Interviewer: The target is a DUF2846 domain-containing protein from Herbaspirillum: MVTDTRRSVRVSLLVASAILMSACAAPARDSVPCTILQQSSTCVAVPLHEDIHEDEAKALAPAPEGWGYLYVTRPYSQQRSIKSRIFVDDALHAELGPKTFARIKLRPGTHTIKLTAEESEAVSIPVEMAKEAFLEYQIVEHLFSVEPTIKPVSRGRARESMRPLDLVVTNTD

The starting design is a 79-residue minibinder: GELSKEERLALIDELYEGERQKRQELYRRQDAEDEKLKDDTEISPALREAYLKQRDERRAVFAEKSRRQYRLQKALVRQ

Computed backbone of the complex, before any changes:
């Protein structure tokens, strides 16, 4: 008789597989399906907004009175195993996967924006917020390291870059 | 496994020269795009200046990381 422990492990693996299959049936809207990413042994899963909210963000809908919107795009599919975290003034606001973007509601004023690529690799930039600001994020690969980069971009470039991207959720409304 | 110590050192030289060339090509592309920031009225001068400073600092950091790795790799072969 196969031990109940081994059957329990198989049942647990099947339940975990069913949970993963349910998650894959409604996957995080990353840039690439998890099954394709299995060739790299990793999937990057970040929480995504519903389509209506994404459409509003891509239309550059204005922020509420007294607020501004910071847009951070990652319009690249490279380094797909790396999930980058966006910190504003040392607070975590969002996670950014390949081919995604974030829209972060902030008060006017100076904010420090930091993105991480790996445990030890990060990049920061001060941004003076008024109504809108647009940053483009790219992870550049080097022979033995990765380089996170943040670059300010125009409204027009950001809007064009966002068209094929998915909007991630943020820590704040 | 079949490479002599001399051949391994030469391979390290080739790999790091290739990395240096890729890095210079990347910097040339970035510089060309960044020249557009000078004329972009949608990007504040303060934000442009902060980005350019951060870019130059990052370039120095990663060049030094590459040199340190290069020296380490060669030292390990010479052991």
């Amino acid at each position: 008789m196969v031990t109940d422990t081994r059957r329990s492990v198989r049942v647990s693996l099947l339940v975990a597989s069913a949970i993963l299959m349910s998650a894959c049936a409604a996957p995080a809207r990353d840039s690439v399906p998890c099954t394709i990413l299995q060739q790299s042994s990793t999937c990057v899963a970040v929480p995504l907004h519903e389509d209506i909210h994404e459409d509003e963000a891509k239309a550059l809908a204005p922020a509420p009175e007294g607020w501004g919107y910071l847009y951070v795009t990652r319009p690249y599919s490279q380094q797909r195993s790396i999930k980058s975290r966006i910190f504003v003034d040392d607070a975590l606001h969002a996670e950014l996967g390949p081919k995604t973007f974030a829209r972060i509601k902030l008060r006017p004023g100076t904010h420090t924006i930091k993105l991480t690529a790996e445990e030890s690799e990060a990049v920061s930039i001060p941004v003076e917020m008024a109504k809108e600001a647009f940053l483009e994020y790219q992870i550049v690969e080097h022979l033995f390291s990765v380089e996170p980069t943040i670059k300010p971009v125009s409204r027009g470039r950001a809007r064009e870059s966002m068209r094929p991207l998915d909007l991630v959720v943020t820590n704040t409304d | 496994g079949e490479l002599s110590k001399e051949e391994r050192l030469a391979l390290i030289d080739e790999l790091y020269e290739g990395e240096r060339q890729k890095r210079q090509e990347l910097y040339r592309r970035q510089d060309a795009e960044d020249e557009k920031l000078k004329d972009d009225t949608e990007i504040s001068p303060a934000l442009r200046e902060a980005y350019l400073k951060q870019r130059d600092e990052r370039r120095a950091v990663f060049a030094e990381k590459s040199r340190r790795q290069y020296r380490l790799q060669k030292a390990l072969v010479r052991q």

How does it sit?

Designer: Two helices and their connecting loop lie along the target's strands. Binder Tyr16, Glu19 and Gln69 meet the target's Leu143–Phe144 loop, Phe62 covers the strands nearby, and Leu47 and Tyr51 gather around target Pro152. Edited residues are the binder's, and their partners are the target's. All structures and binding outcomes here are computed, not measured.

Interviewer: The first mutant is Tyr16Arg + Leu26Arg + Tyr51Leu + Phe62Leu. Tyr16 touches Leu143 and Phe144, Leu26 touches Val140, Tyr51 rests on Ile150, Lys151 and Pro152, and Phe62 spans Glu121, His142 and Ser145 through Glu147. Weaker or stronger?

Designer: Far weaker, most likely. No reliable pose emerges. Losing three aromatic rings while charging two nonpolar contacts probably removes too much packing.

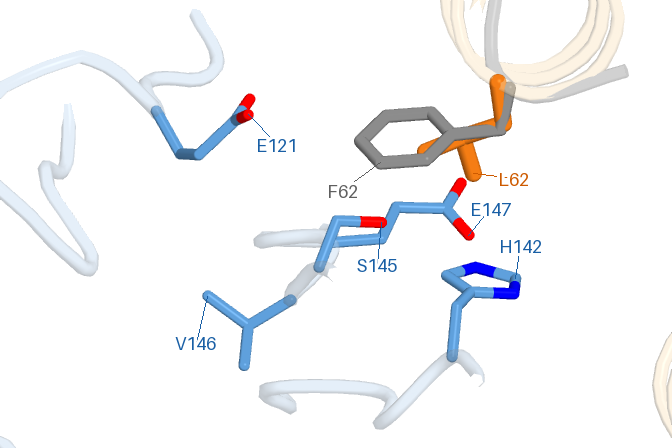
Phe62Leu laid onto the earlier pose near Glu121, His142 and Glu147, with the old side chain gray, the new orange and the target blue. These views use one predicted model apiece and draw its polar contacts as dashes; only those that persist from model to model count as bonds in the text.

Interviewer: In Leu15Asn + Glu42Leu + Lys65Phe + Gln69Arg, Leu15 grazes Leu143, Glu42 hydrogen-bonds to Arg155's backbone, Lys65 pairs with Glu121, and Gln69 touches Phe144. What is the impact?

Designer: Predicted binding drops sharply, and the pose changes. Leu42 meets target Phe87, Leu92 and Asn171, Phe65 meets target Leu20, and the other two lack steady partners. Trading polar anchors for greasy groups may invite another placement.

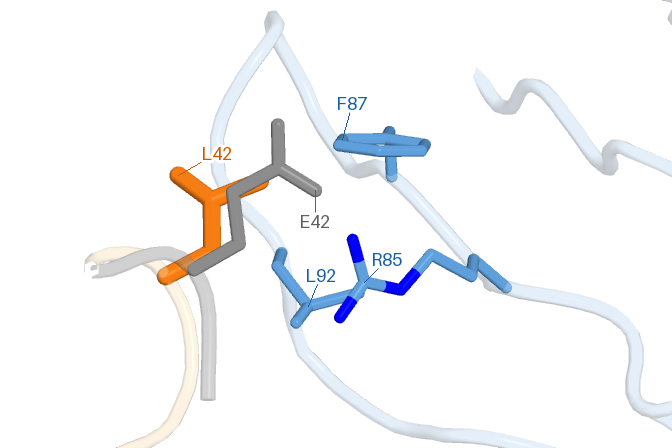
Glu42Leu near Arg85, Phe87 and Leu92, with the old binder laid onto the new pose.

Interviewer: Glu14 has no steady partner, while Gln54 touches Val123 and bonds to Ser124's backbone. Does Glu14Arg + Gln54Ala undermine the template, our best design so far?

Designer: Yes, severely, in the prediction. Arg14 finds no partner, Ala54 only brushes Ser124, and binder Glu19 and Glu33 lose their bonds to Leu143 and Lys151. The charge reversal or the shortening could be responsible.

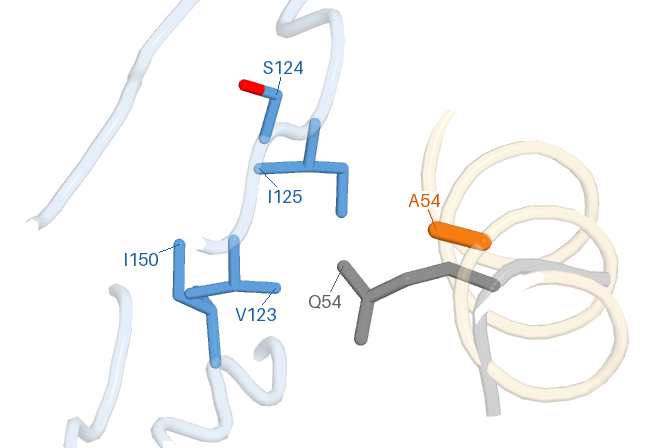
Gln54Ala beside Val123, Ser124 and Ile125.

Interviewer: Glu14Arg + Ile43Val + Phe62Asn + Lys65Leu alters that free glutamate, the loop's contact with Pro152 and Val153, the ring over the strands, and the Glu121 salt bridge. How does it compare?

Designer: It is predicted to bind much more weakly. Asn62 bonds to His142 and Glu147, but Val43 keeps only Pro152, and Arg14 and Leu65 have no steady contact. The lost bridge and packing plausibly contribute.

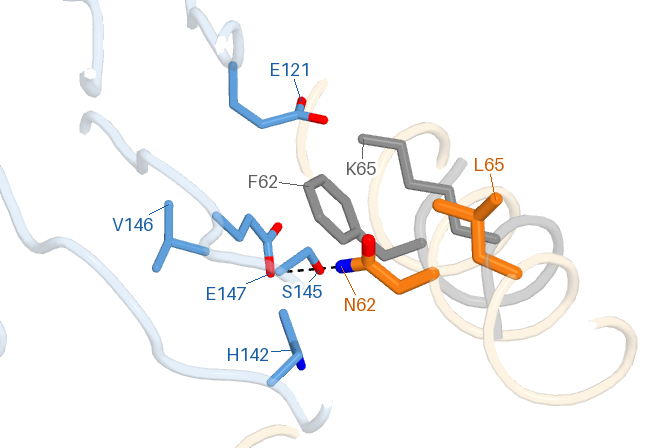
Phe62Asn + Lys65Leu near Glu121, His142 and Glu147.

Interviewer: Glu42 holds Arg155's backbone, and Arg58 pairs with Glu147 and touches Thr149. Does Glu42Asp + Arg58Gln favour binding?

Designer: It is predicted to, and becomes the template. Asp42 keeps the bond and adds Ser154. Gln58 touches Val123 and bonds to Glu147 and Pro148's backbone, while binder Gln54 switches to Ile150's backbone. Shorter polar groups may fit these backbone sites better.

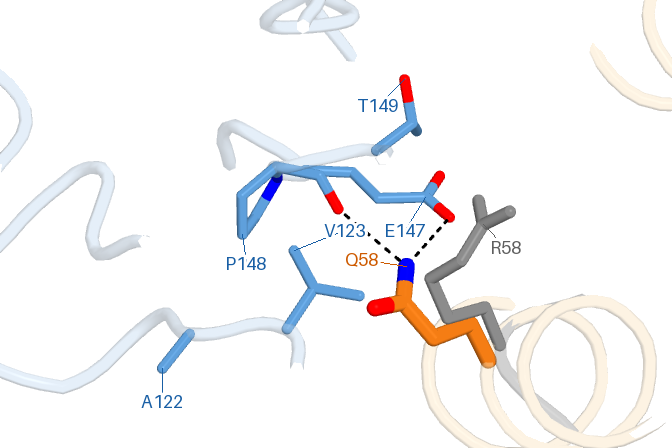
Arg58Gln among Val123, Glu147, Pro148 and Thr149.

Interviewer: Glu19 touches Leu143 and bonds to its backbone, while Lys22 has no steady partner. Would Glu19Asp + Lys22Glu be weaker or stronger?

Designer: Probably neither, so the template stays. Asp19 keeps both interactions and Glu22 remains free, suggesting that the shorter acid reaches well enough.

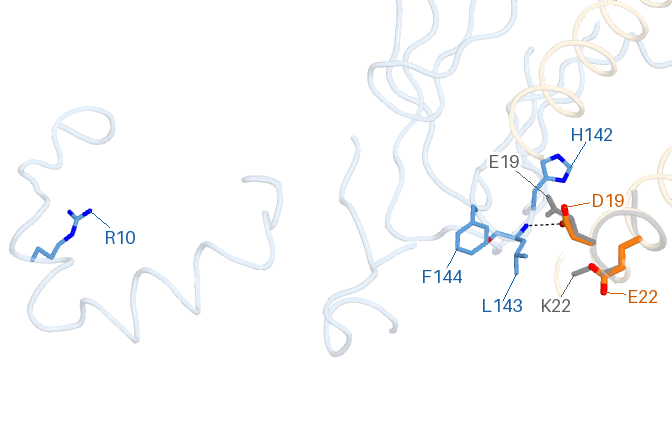
Glu19Asp + Lys22Glu near His142, Leu143 and Phe144.

Interviewer: What about Leu15Phe + Glu19Asp + Tyr51Met + Leu76Asn? Leu15 and Glu19 meet Leu143, Tyr51 covers Ile150 through Pro152, and Leu76 is free.

Designer: Predicted binding decreases. Phe15, Asp19 and Asn76 change little locally, but Met51 loses Ile150, as does binder Gln54. A flexible chain may cover this patch less well than a ring.

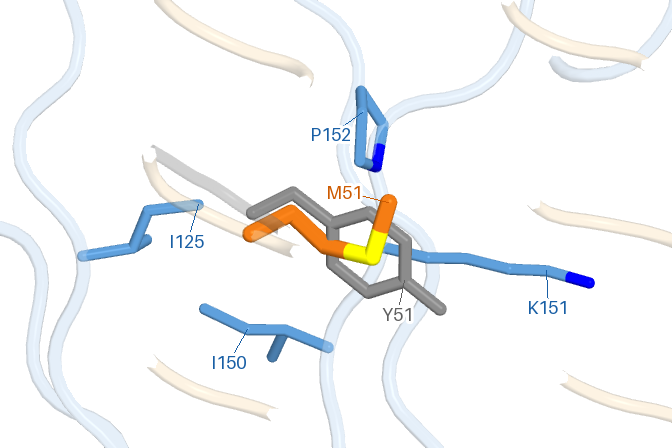
Tyr51Met beside Ile150, Lys151 and Pro152.

Interviewer: Asp42Glu + Tyr51Phe + Phe62Asn + Leu76Ala changes the contacts with Ser154 and Arg155, the Pro152 patch and the strands around Glu147, plus a free leucine. Does it undermine the template?

Designer: Yes, by the prediction. Phe51 keeps tyrosine's partners, but Glu42 loses Ser154, Asn62 retains only Glu147, and binder Glu19 and Gln58 each lose a hydrogen bond. The missing hydroxyl cannot be singled out.

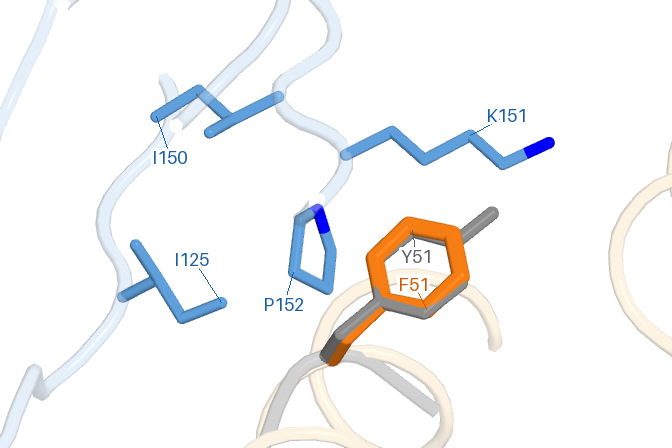
Tyr51Phe against Ile150, Lys151 and Pro152.

Interviewer: How does Asp42Met + Tyr51Glu compare, replacing the partner of Ser154 and Arg155 and the ring on Pro152?

Designer: It is expected to bind far more weakly, with no dependable pose. Methionine cannot reproduce the acid's hydrogen bond, and glutamate probably suits the largely nonpolar patch poorly, despite Lys151.

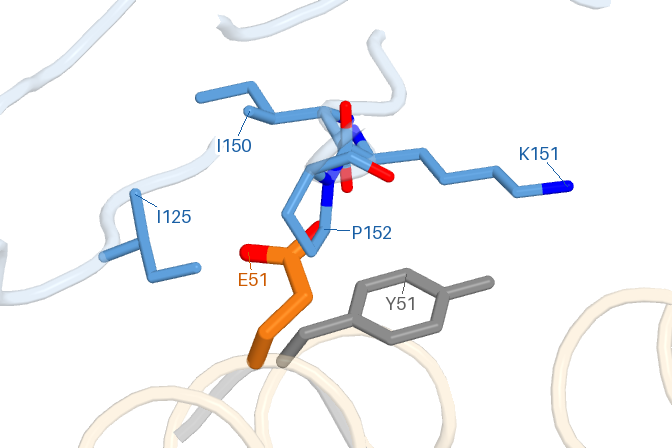
Tyr51Glu laid onto the earlier pose near Ile150, Lys151 and Pro152.

Interviewer: Leu26 grazes Val140, Leu47 touches Ile125, Val127 and Pro152, Phe62 covers the strands, and Gln73 grazes Phe144. Does Leu26Met + Leu47Pro + Phe62Trp + Gln73Trp favour binding?

Designer: It strongly disfavours predicted binding. Met26 and both tryptophans make contact, but Pro47 only skims the target, and backbone bonds to Leu143, Ile150 and Arg155 disappear. Proline lacks a backbone NH and may distort the second helix.

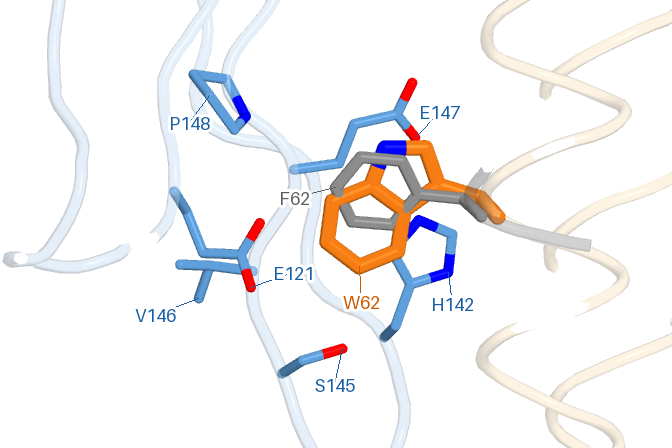
Phe62Trp over Glu121, His142 and Glu147.

Interviewer: Leu3Glu + Leu15Phe + Glu19Asp + Tyr51Met changes a free leucine, two contacts with Leu143, and the ring on Ile150 through Pro152. Weaker or stronger?

Designer: Weaker, most likely. Glu3 stays free, and Met51 again misses Ile150. Since Asp19 was tolerated earlier, suspicion falls on Met51 or Phe15.

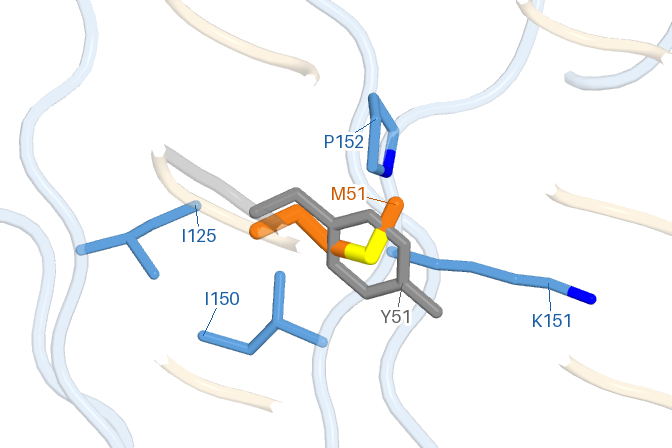
Tyr51Met near Ile125, Ile150 and Pro152.

Interviewer: What is the impact of Glu19His + Glu33Tyr + Asp42Asn + Tyr51Glu? The acids hold Leu143, Lys151 and Arg155 respectively, and the ring covers Pro152.

Designer: Predicted binding falls steeply, leaving no trustworthy pose. That echoes the other Glu51 mutant, though three anchoring acids also go.

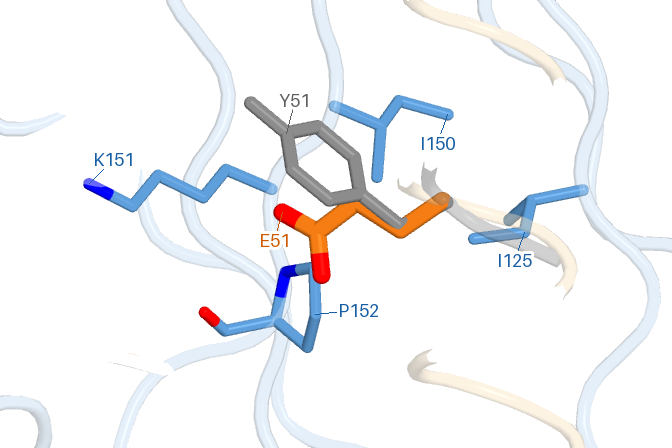
Tyr51Glu laid onto the earlier pose beside Ile125, Ile150 and Pro152.

Interviewer: Leu11 has no steady partner, and Leu15 grazes Leu143. Does Leu11Val + Leu15Met undermine the template?

Designer: No, it keeps pace in the prediction, and the template stays. Val11 is free, while Met15 settles against Leu143 and Phe144. Extra packing at this edge apparently adds little.

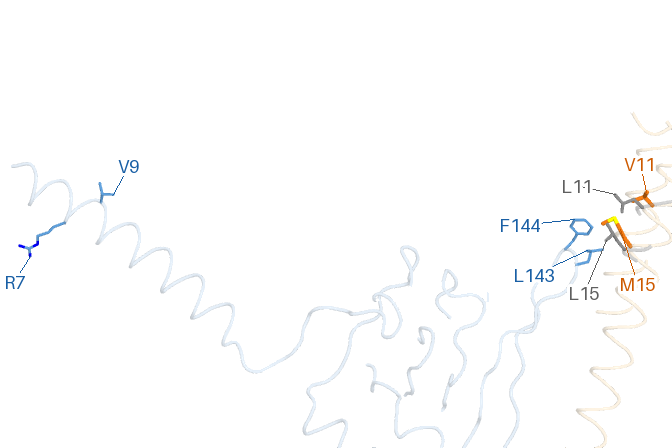
Leu11Val + Leu15Met near Arg7, Val9, Leu143 and Phe144 of the target.

Interviewer: Leu37 brushes Lys151 and Pro152, and Ile43 rests on Pro152 and Val153. How does Leu37Trp + Ile43Gln compare?

Designer: It is modelled as weaker. Trp37 reaches Ser154 and Arg157, and Gln43 bonds to Pro152's backbone, but binder Asp42 loses Arg155. The new contacts seemingly cannot replace the loop's original fit.

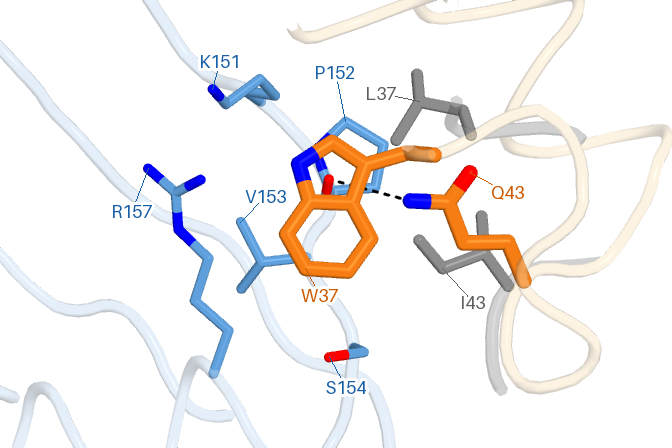
Leu37Trp + Ile43Gln around Pro152, Val153, Ser154 and Arg157.

Interviewer: Tyr51 covers Ile150 through Pro152, Gln58 and Phe62 flank Glu147, and Val77 is free. Does Tyr51Val + Gln58Asn + Phe62Asn + Val77Ile favour binding?

Designer: The prediction is heavily against it. Val51 loses Lys151, Asn58 hardly reaches Glu147 or Pro148, Asn62 holds only Glu147, and Ile77 stays free. Shrinking three contacts along one helix probably loosens the fit.

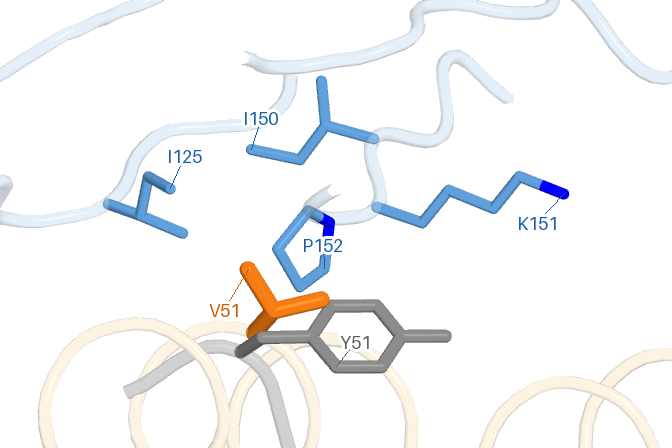
Tyr51Val beside Ile150, Lys151 and Pro152.

Interviewer: Gln54 bonds to Ile150's backbone, Phe62 covers the strands, Gln69 touches Phe144, and Gln73 grazes it. Would Gln54Ala + Phe62Asn + Gln69Asn + Gln73Phe be weaker or stronger?

Designer: Stronger, most likely, and it becomes the template. Ala54 only skims Ser124 and Ile125, but Asn62 bonds to Ser145, Asn69 bonds to Phe144's backbone, and Phe73 lies against Phe144, joined by binder Leu15 and Glu19. Enclosing that aromatic residue may explain the gain. Ala54 and Asn62 also appeared in weaker mutants, so context seems to matter.

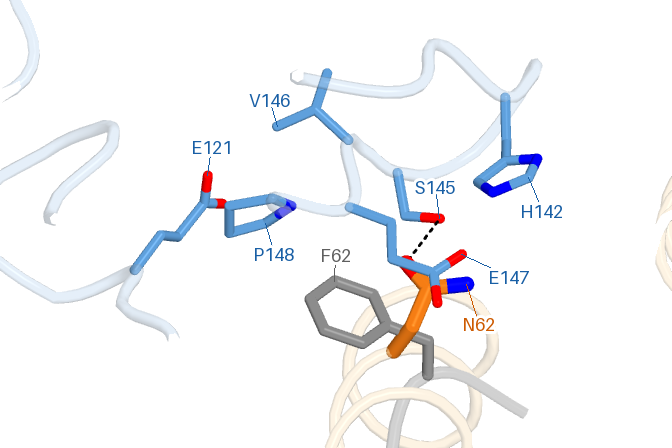
Phe62Asn near His142, Ser145 and Glu147.

Interviewer: Tyr51 still covers Ile150 through Pro152, and Ser66 brushes Phe144 and Ser145. What is the impact of Tyr51Val + Ser66Glu?

Designer: Predicted binding decreases greatly. Val51 keeps the same partners and Glu66 bonds to Ser145, yet binder Leu15 and Glu19 lose Phe144. Valine may fill its patch poorly, or glutamate may crowd the target loop.

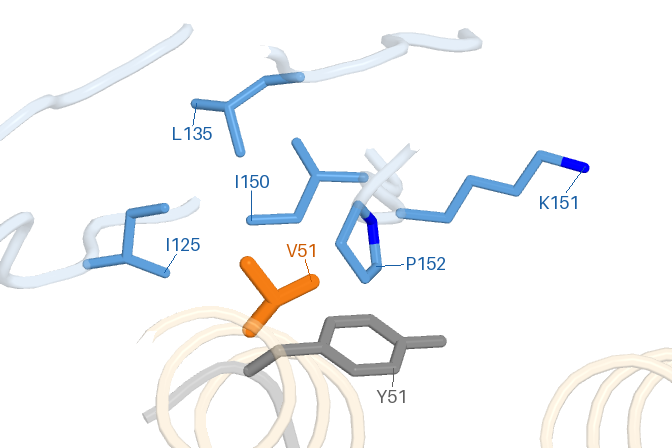
Tyr51Val near Ile125, Ile150, Lys151 and Pro152.

Interviewer: Which design is best overall?

Designer: The one carrying Glu42Asp + Gln54Ala + Arg58Gln + Phe62Asn + Gln69Asn + Gln73Phe. It is predicted to bind better than the start, with a confidently modelled interface: GELSKEERLALIDELYEGERQKRQELYRRQDAEDEKLKDDTDISPALREAYLKARDEQRAVNAEKSRRNYRLFKALVRQ

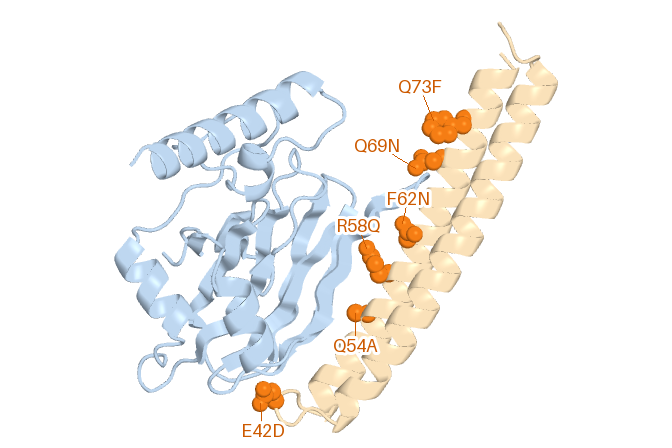
The final complex, with the target pale blue, the binder pale orange and changed side chains as orange spheres.

Interviewer: What does this target want?

Designer: The predictions favour nonpolar packing at both ends. Binder Leu15, Tyr16, Tyr70 and Phe73 surround target Phe144, while Ile43, Leu47 and Tyr51 cover target Pro152. Every mutant replacing Tyr51 fares worse, although none changes it alone.

They also favour polar groups reaching the target's backbone: an acid at 19 for Leu143, Asp42 for Arg155, Gln58 for Pro148 and Asn69 for Phe144. Lys65 pairs with target Glu121, and Asn62 suits Ser145 in the final combination.

They argue against a charged or small residue at 51, proline at 47, and greasy replacements at 42 or 65, though each of these lessons comes from combined edits.